# Minibinder mutations against an AlkB homologue 8 N-terminal domain-containing protein

The starting design is a 92-residue helical minibinder that rests its first and third helices against the target, the alkylated DNA repair protein AlkB homologue 8 N-terminal domain-containing protein from Ridgeia piscesae. All structures and binding effects here are computed, not measured.

Target sequence: MGGIAQVCHAKLLGVTISQDLTWNKHVDNIVKKAGKRLYMLYQLKRAGITQKDLVSVYVSVVRPVLEYACPVWHTNLPRYLSDNIEVIQKRALKCIFPGLGYAEILRRYLDVLTWIR

Starting binder: HDDEDEERLSRLFIQAVILYFRMPDYFDEDGDNDDDEYDELVRELRNLRREVDRIPVKGNPRARQLKEMVGDILRDAMEIMDDYDDDDDDDD

In silico complex, binder last:
């Protein structure tokens, strides 16, 4: 009997899986979670918090969300979804280092970035 | 001094943000069931709220902005903690 038409949104081990949107829900949850933390990073920047302290907050608050998802998407994530997550990292790093291009930030501060190895 | 008050508010802002994201995710029940730590977090948030409220902002627009921003974070954090704590005990 094919009476089950409803997509089950399981939050097992912090991963959201659905039959219709196998990775979209998971990525949406990550982006939402990281977005709240990015918003707080922007607020600290507006408040004049120093670059050193902004890096500390990023490492403590933003990067863990991105790192948690990294092993899952490394294997099978469609490119447009991984690009959505990378936008969060890019915006956070540009907030912290506004005078540098993203590529140069990655070259200089790779140890701060653990999203892609 | 005005600079000192701004520095204190900046430090309290950072502390409030870190505490806000230390709070348990309501959707993440992974077996860390330590209610004493919740009580400590509530106390820390209330202490931060009191310290922020005591800092004068008269004639200092930047301190006023900082105080409002920290206050908003602390209010949101305390609402989350109050919802967690109050659901348990008093309605029945």
């Amino acid at each position: 009997m094919g009476g089950i038409a409803q997509v089950c949104h399981a939050k097992l081990l912090g991963v959201t899986i659905s039959q219709d949107l196998t990775w979209n829900k998971h990525v949406d949850n990550i982006v939402k979670k990281a977005g709240k933390r990015l918003y707080m990073l922007y607020q600290l920047k507006r408040a004049g918090i120093t670059q050193k302290d902004l890096v500390s907050v990023y490492v403590s608050v933003v990067r863990p969300v991105l790192e948690y998802a990294c092993p899952v998407w490394h294997t099978n994530l469609p490119r447009y979804l991984s690009d959505n997550i990378e936008v969060i990292q890019k915006r956070a790093l540009k907030c912290i280092f506004p005078g540098l291009g993203y590529a140069e930030i990655l070259r200089r501060y790779l140890d701060v970035l653990t999203w892609i190895r | 001094h005005d600079d000192e008050d701004e520095e204190r508010l900046s430090r309290l802002f950072i502390q409030a943000v870190i505490l806000y994201f230390r709070m348990p995710d309501y959707f993440d029940e992974d077996g860390d069931n330590d209610d004493d730590e919740y009580d400590e977090l509530v106390r820390e948030l209330r202490n931060l709220r009191r310290e922020v409220d005591r800092i004068p902002v008269k004639g200092n627009p930047r301190a006023r902005q900082l105080k409002e921003m920290v206050g908003d974070i602390l209010r949101d954090a305390m609402e989350i903690m109050d919802d967690y704590d109050d659901d348990d005990d008093d309605d029945d």

Binder helix 1 lays F13, I14, V17 and F21 across a largely helical target surface that includes M40, L44, I49 and V61. Helix 3 adds R62, L66, M69 and I73 beside target A47, Q43 and M40. Mutations always refer to the binder, and each design is built from and compared with the incumbent, the best design so far.

## I14K and F21H

In helix 1, I14 contacts target I49, D53 and V57, while F21 lies against K36, R37, M40 and V61. The predicted binding verdict on the pair is unfavorable. No reliable pose emerges, possibly because both mutations put polar groups against nonpolar surface.

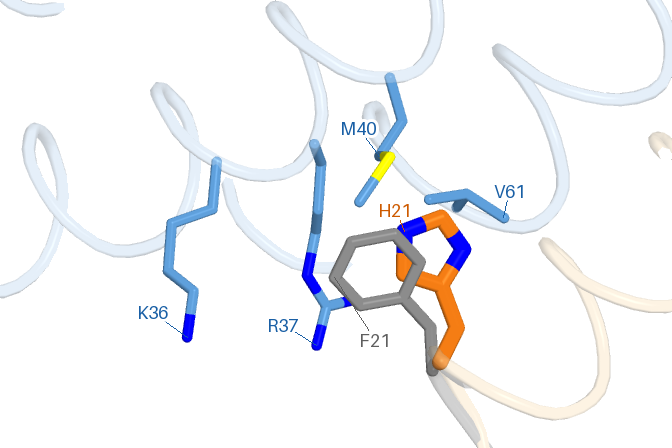
F21H overlaid on the earlier pose near target K36, R37, M40 and V61, with the old side chain gray, the new one orange and target residues blue. In every panel, a dashed line is a polar contact in that particular model; the description keeps to bonds found in a majority of the models.

## R62V

R62, in helix 3, hydrogen-bonds to the backbone of target A47. R62V weakens predicted binding. The pose becomes uncertain, and valine's inability to make that bond is a likely cause.

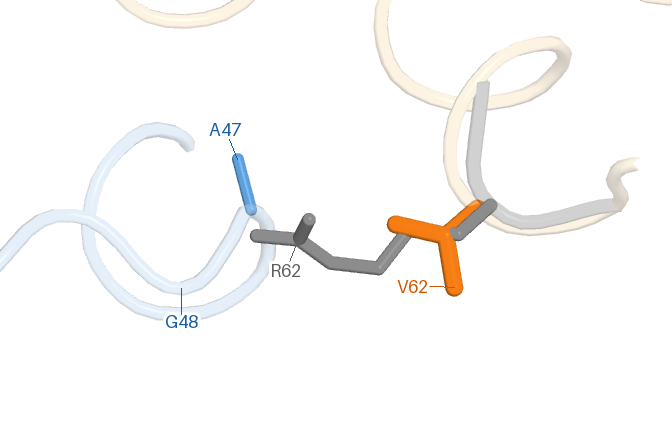
R62V overlaid on the earlier pose near target A47 and G48.

## F21D and F27T

F21 covers the target patch around M40, while F27 has no lasting contact. For binding, these mutations are predicted to be harmful. The binder cannot be placed reliably. Despite nearby target K36 and R37, a small acid probably cannot replace the ring's nonpolar contact.

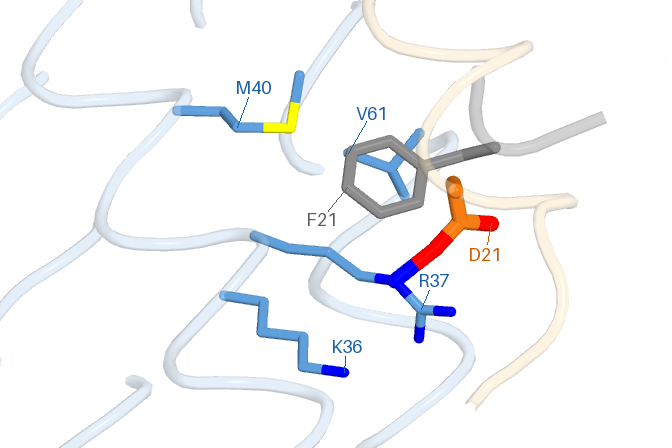
F21D near target K36, R37, M40 and V61.

## N47S and M69N

N47, in helix 2, makes no regular target contact, and M69 leans against target Q43. With both mutations, the complex is expected to form about as readily. The pose is unreliable, however, so this is weak evidence of tolerance. The starting design remains the incumbent.

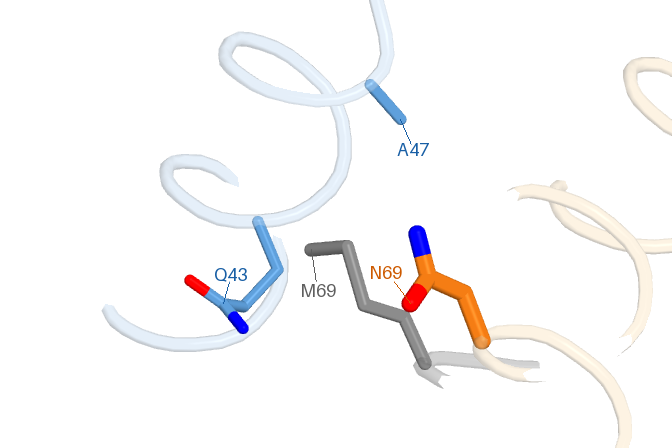
M69N near target Q43 and A47.

## D86A

D86, late in helix 3, does not engage the target. The computed verdict on D86A is neutral. Alanine makes no contact either, and although binder L66 loses touch with target A47, the effect seems negligible. The mutation is not kept.

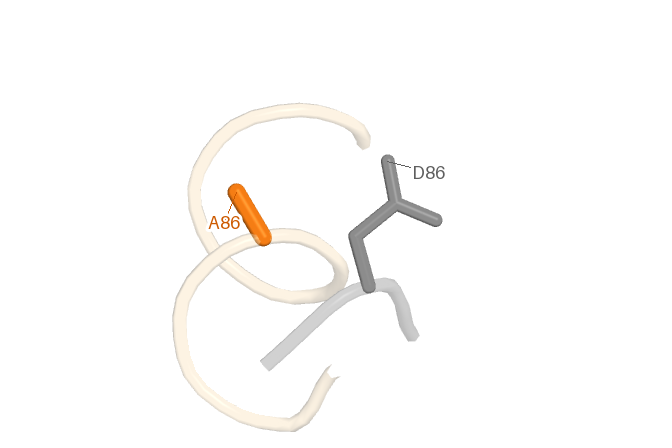
D86A, with no target residue close enough to draw.

## F21H

This design changes only F21, the ring against target K36, R37, M40 and V61. F21H weakens predicted binding. Again there is no dependable pose. Histidine alone is enough to do harm, suggesting that this patch needs a larger, more hydrophobic side chain.

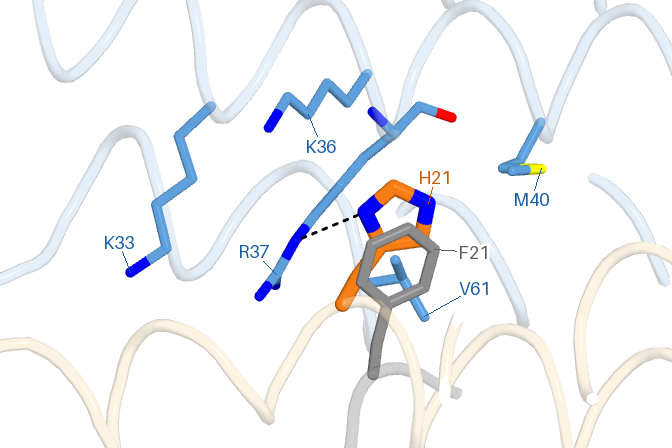
F21H near target K33, K36, R37, M40 and V61.

## I18L

I18, in helix 1, has no consistent target contact. For binding, I18L is predicted to be beneficial. Leucine grazes target S60 and V61, perhaps because branching farther from the backbone improves its reach. This design becomes the incumbent.

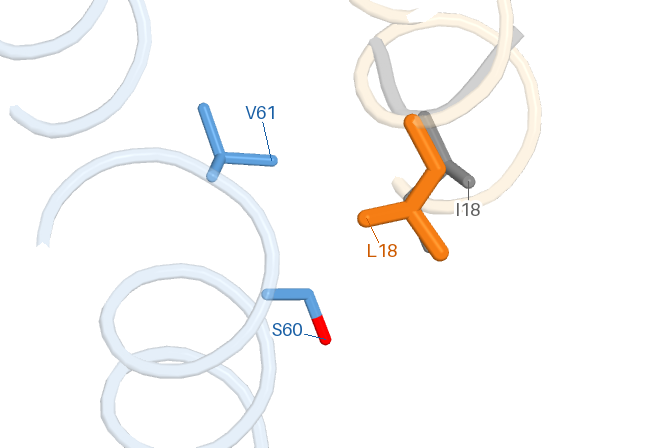
I18L near target S60 and V61.

## L66F and M69F

L66 contacts target A47, and M69 now touches both Q43 and A47. With two phenylalanines here, the complex is expected to form much less readily. No trustworthy pose remains. The rings may crowd helix 3 against the target, though neither is tested alone.

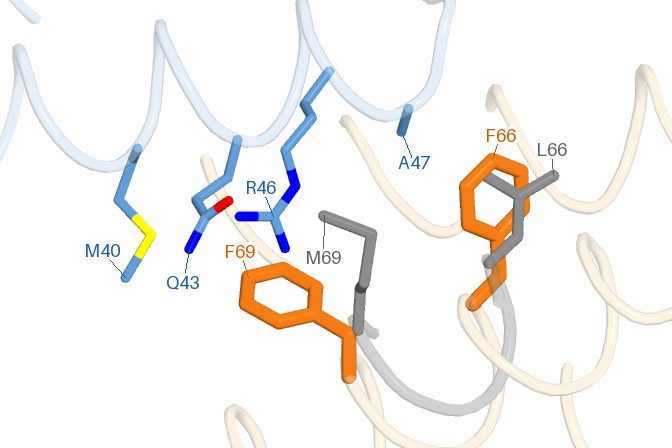
L66F and M69F overlaid on the earlier pose near target M40, Q43, R46 and A47.

## S10K and R11Q

In helix 1, S10 brushes target I49, and R11 forms a salt bridge with D53. The computed verdict is strongly favorable. K10 lies along target loop residues G48 and I49, while Q11 only skims D53. Lysine's long chain may more than repay the lost salt bridge, though the two effects are not separated. Both mutations enter the incumbent.

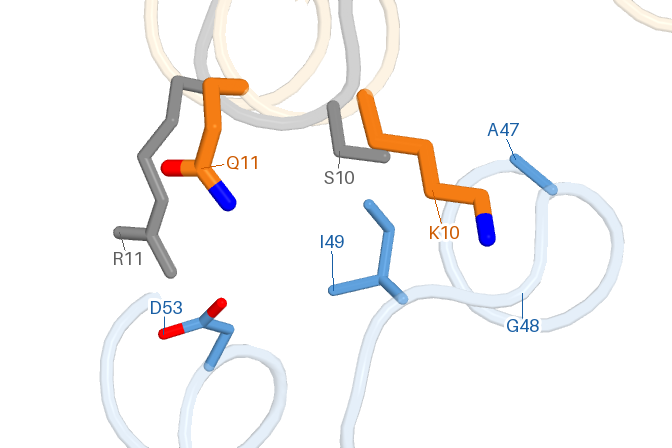
S10K and R11Q near target A47, G48, I49 and D53.

## D2M

D2, at the start of helix 1, has no stable target contact. D2M has essentially no effect on predicted binding. Methionine finds no partner either, which probably explains the result, and it is not kept.

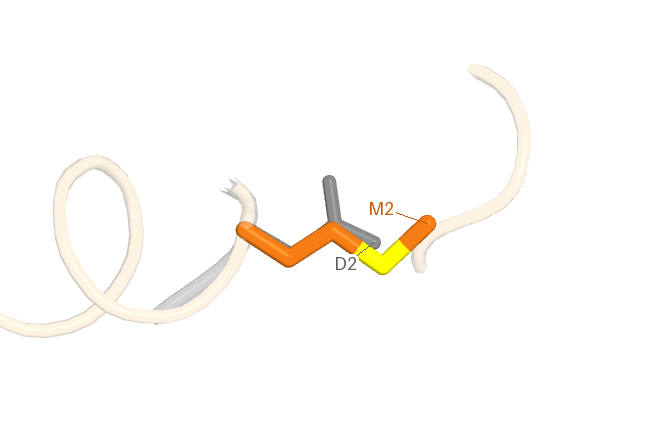
D2M, with no target residue within drawing range.

## K10S and F27V

K10 lies along target G48 and I49, while F27 stays off the interface. For binding, the pair is predicted to be very harmful. Serine only brushes I49, V27 makes no contact, and binder V17 loses target M40. Losing lysine's reach is a plausible cause, although F27V may contribute.

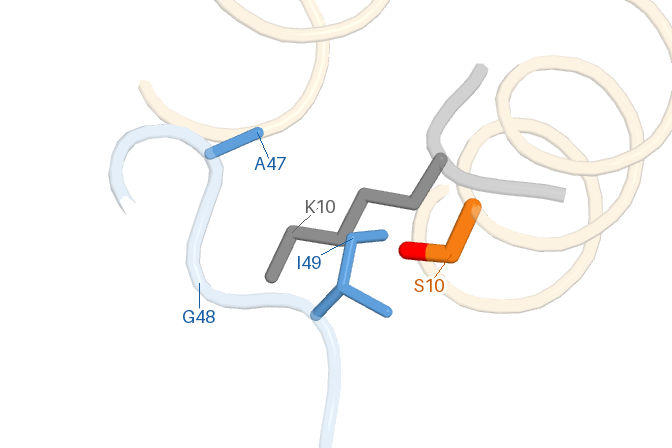
K10S near target A47, G48 and I49.

## F13L and L18F

F13 spans target Q43, L44 and A47, and L18 lightly touches S60 and V61. With these mutations, the complex is expected to form far less readily. L13 retains only L44, whereas F18 presses against V57, S60 and V61. Reduced coverage at position 13 may outweigh that added contact, or the new ring may fit poorly.

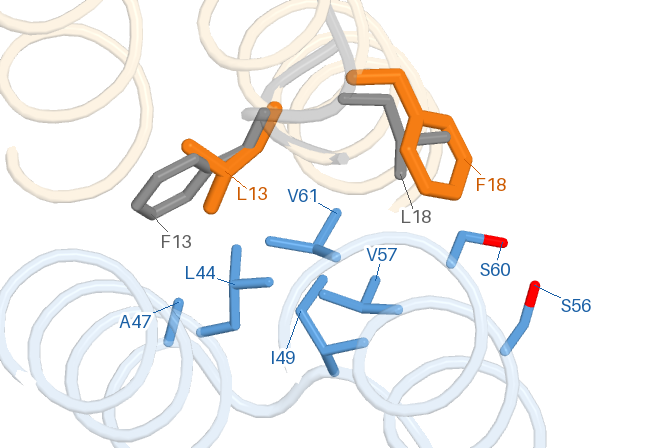
F13L and L18F near target L44, A47, I49, V57, S60 and V61.

## F27H and I73L

F27 has no regular partner, and I73, in helix 3, rests against target M40. The predicted verdict is neutral. L73 keeps that contact, as suits a similar hydrophobic residue, and H27 makes none. Binder Q11 gains a hydrogen bond to target D53 without evident benefit. The incumbent stands.

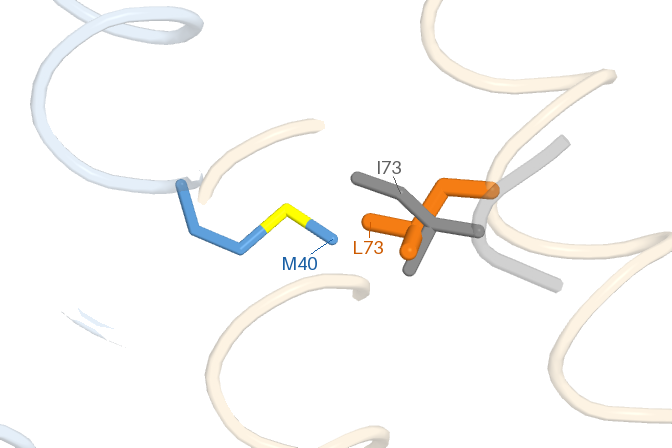
I73L near target M40.

## K10L and F13L

K10 contacts target G48 and I49, beside F13 on Q43, L44 and A47. Together these mutations greatly weaken predicted binding. L10 touches A47 and I49 but misses G48, L13 again keeps only L44, and binder R62 no longer rests against A47. The recurrence of F13L casts suspicion on it, without isolating it.

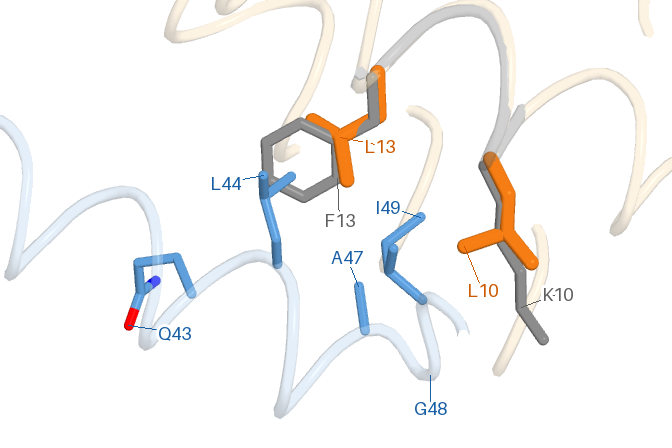
K10L and F13L near target Q43, L44, A47, G48 and I49.

## R62S

R62 now hydrogen-bonds to the backbones of target R46 and A47 and lies against A47. For binding, R62S is predicted to be very harmful. Serine makes no lasting contact. Together with R62V, this suggests that the position needs both length and hydrogen-bond donors.

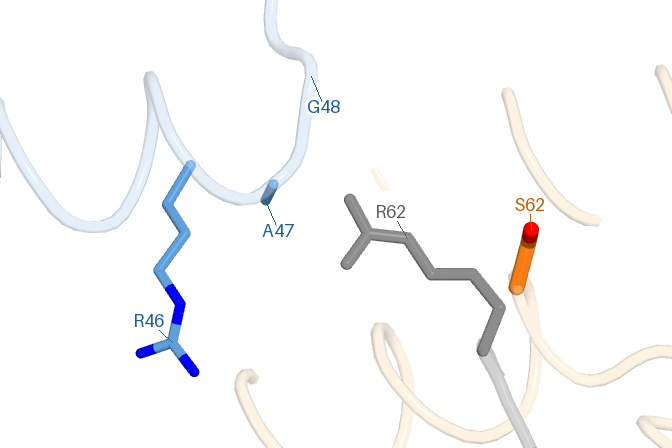
R62S near target R46, A47 and G48.

## L18V and Y20F

L18 skims target S60 and V61, and Y20, also in helix 1, contacts K36. With both changed, the complex is expected to form much less readily. V18 only grazes V61, F20 contacts M40 instead of K36, and binder K10 loses G48. Valine's shorter reach or the missing tyrosine hydroxyl could be responsible.

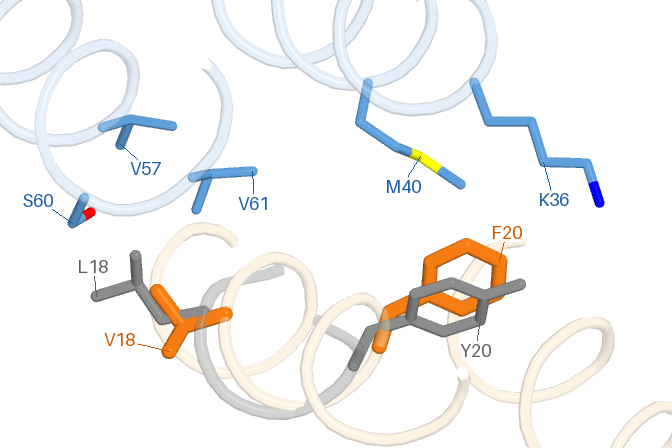
L18V and Y20F near target K36, M40, V57, S60 and V61.

## F13I and V17L

F13 covers target Q43, L44 and A47, while V17, one turn along, contacts M40 and L44. The computed verdict is strongly unfavorable. No reliable pose is found. Removing the ring while enlarging its neighbor may spoil the fit around L44.

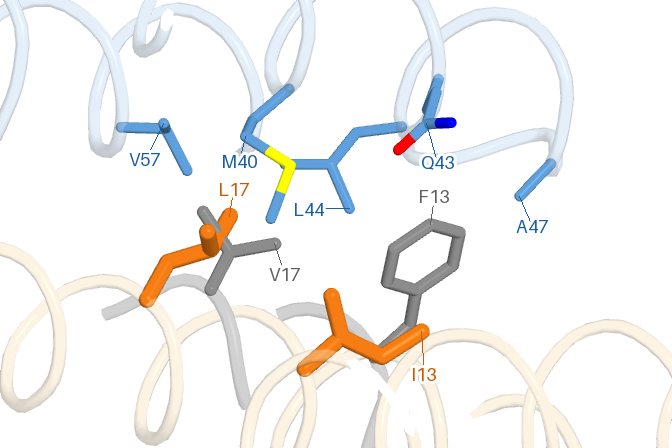
F13I and V17L near target M40, Q43, L44, A47 and V57.

## P24E and I80L

Neither P24, in helix 1, nor I80, in helix 3, has a steady target partner. The pair improves predicted binding. E24 forms salt bridges with target K36 and R37, and binder D25 gains one with R37. L80 makes no contact, so charge pairing is the likelier explanation, though it is not isolated. Both mutations join the incumbent.

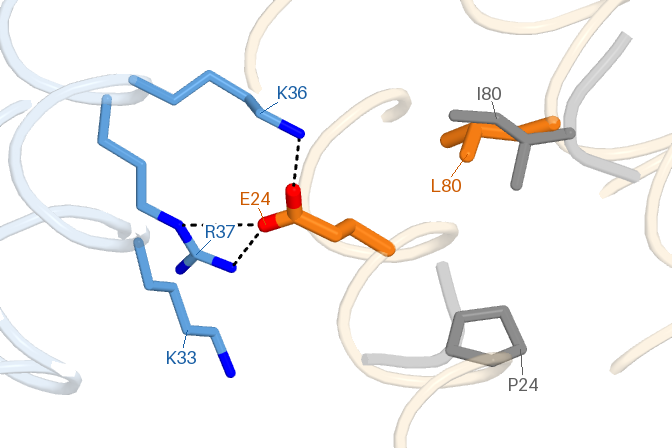
P24E and I80L, with target K33, K36 and R37.

## F13W and D30I

F13 lies across target Q43, L44 and A47, while D30 sits in a loop without target contact. For binding, these mutations are predicted to be inconsequential. W13 keeps the same partners, suggesting that another large aromatic fits, and I30 finds none. Binder Q11 and Y20 gain hydrogen bonds to target D53 and K36, perhaps offsetting contact lost by K10, R62 and L66. Neither mutation is kept.

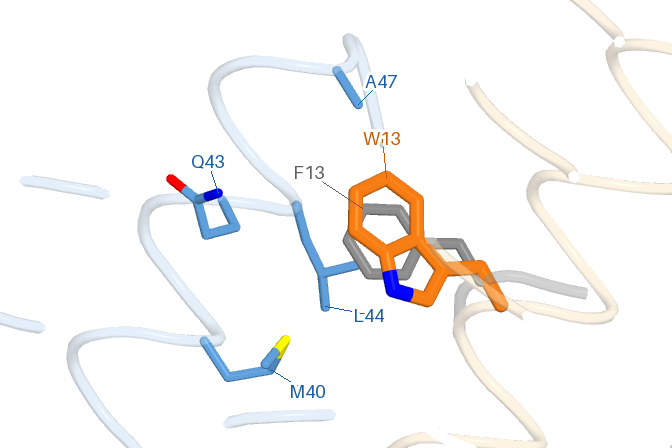
F13W near target M40, Q43, L44 and A47.

## The resulting design

The best design carries S10K, R11Q, I18L, P24E and I80L. Its predicted binding is far better than the starting design's, and its modelled interface is confident.

Final binder: HDDEDEERLKQLFIQAVLLYFRMEDYFDEDGDNDDDEYDELVRELRNLRREVDRIPVKGNPRARQLKEMVGDILRDAMELMDDYDDDDDDDD

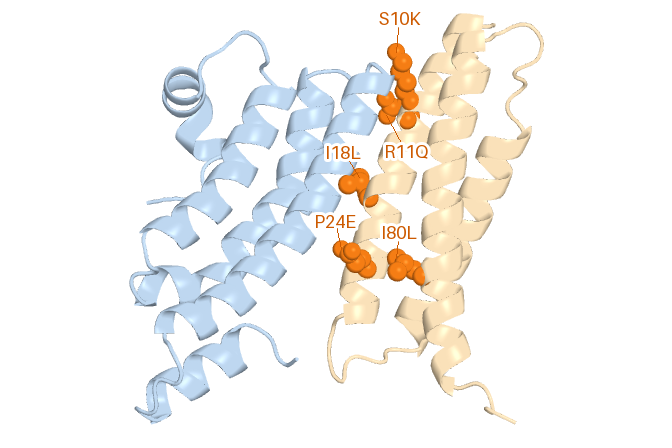
The final complex, with the target pale blue, the binder pale orange and side chains that differ from the start as orange spheres.

## What the target wants from a binder

The predictions favor a hydrophobic stripe on binder helix 1: phenylalanine or tryptophan at 13 over target Q43, L44 and A47, and phenylalanine at 21 over M40 and V61. I14 and V17 fill out the stripe, with leucine favored at 18. At one end, lysine at 10 suits the target's G48–I49 loop. At the other, acids at 24 and 25 complement target K33, K36 and R37.

On helix 3, the predictions favor arginine at 62 to reach the target's A47 backbone, supported by aliphatic side chains at 66, 69 and 73. They disfavor short residues at 62, histidine or aspartate at 21, and paired phenylalanines at 66 and 69. Designs with leucine or isoleucine at 13 also fare poorly, though always alongside another mutation.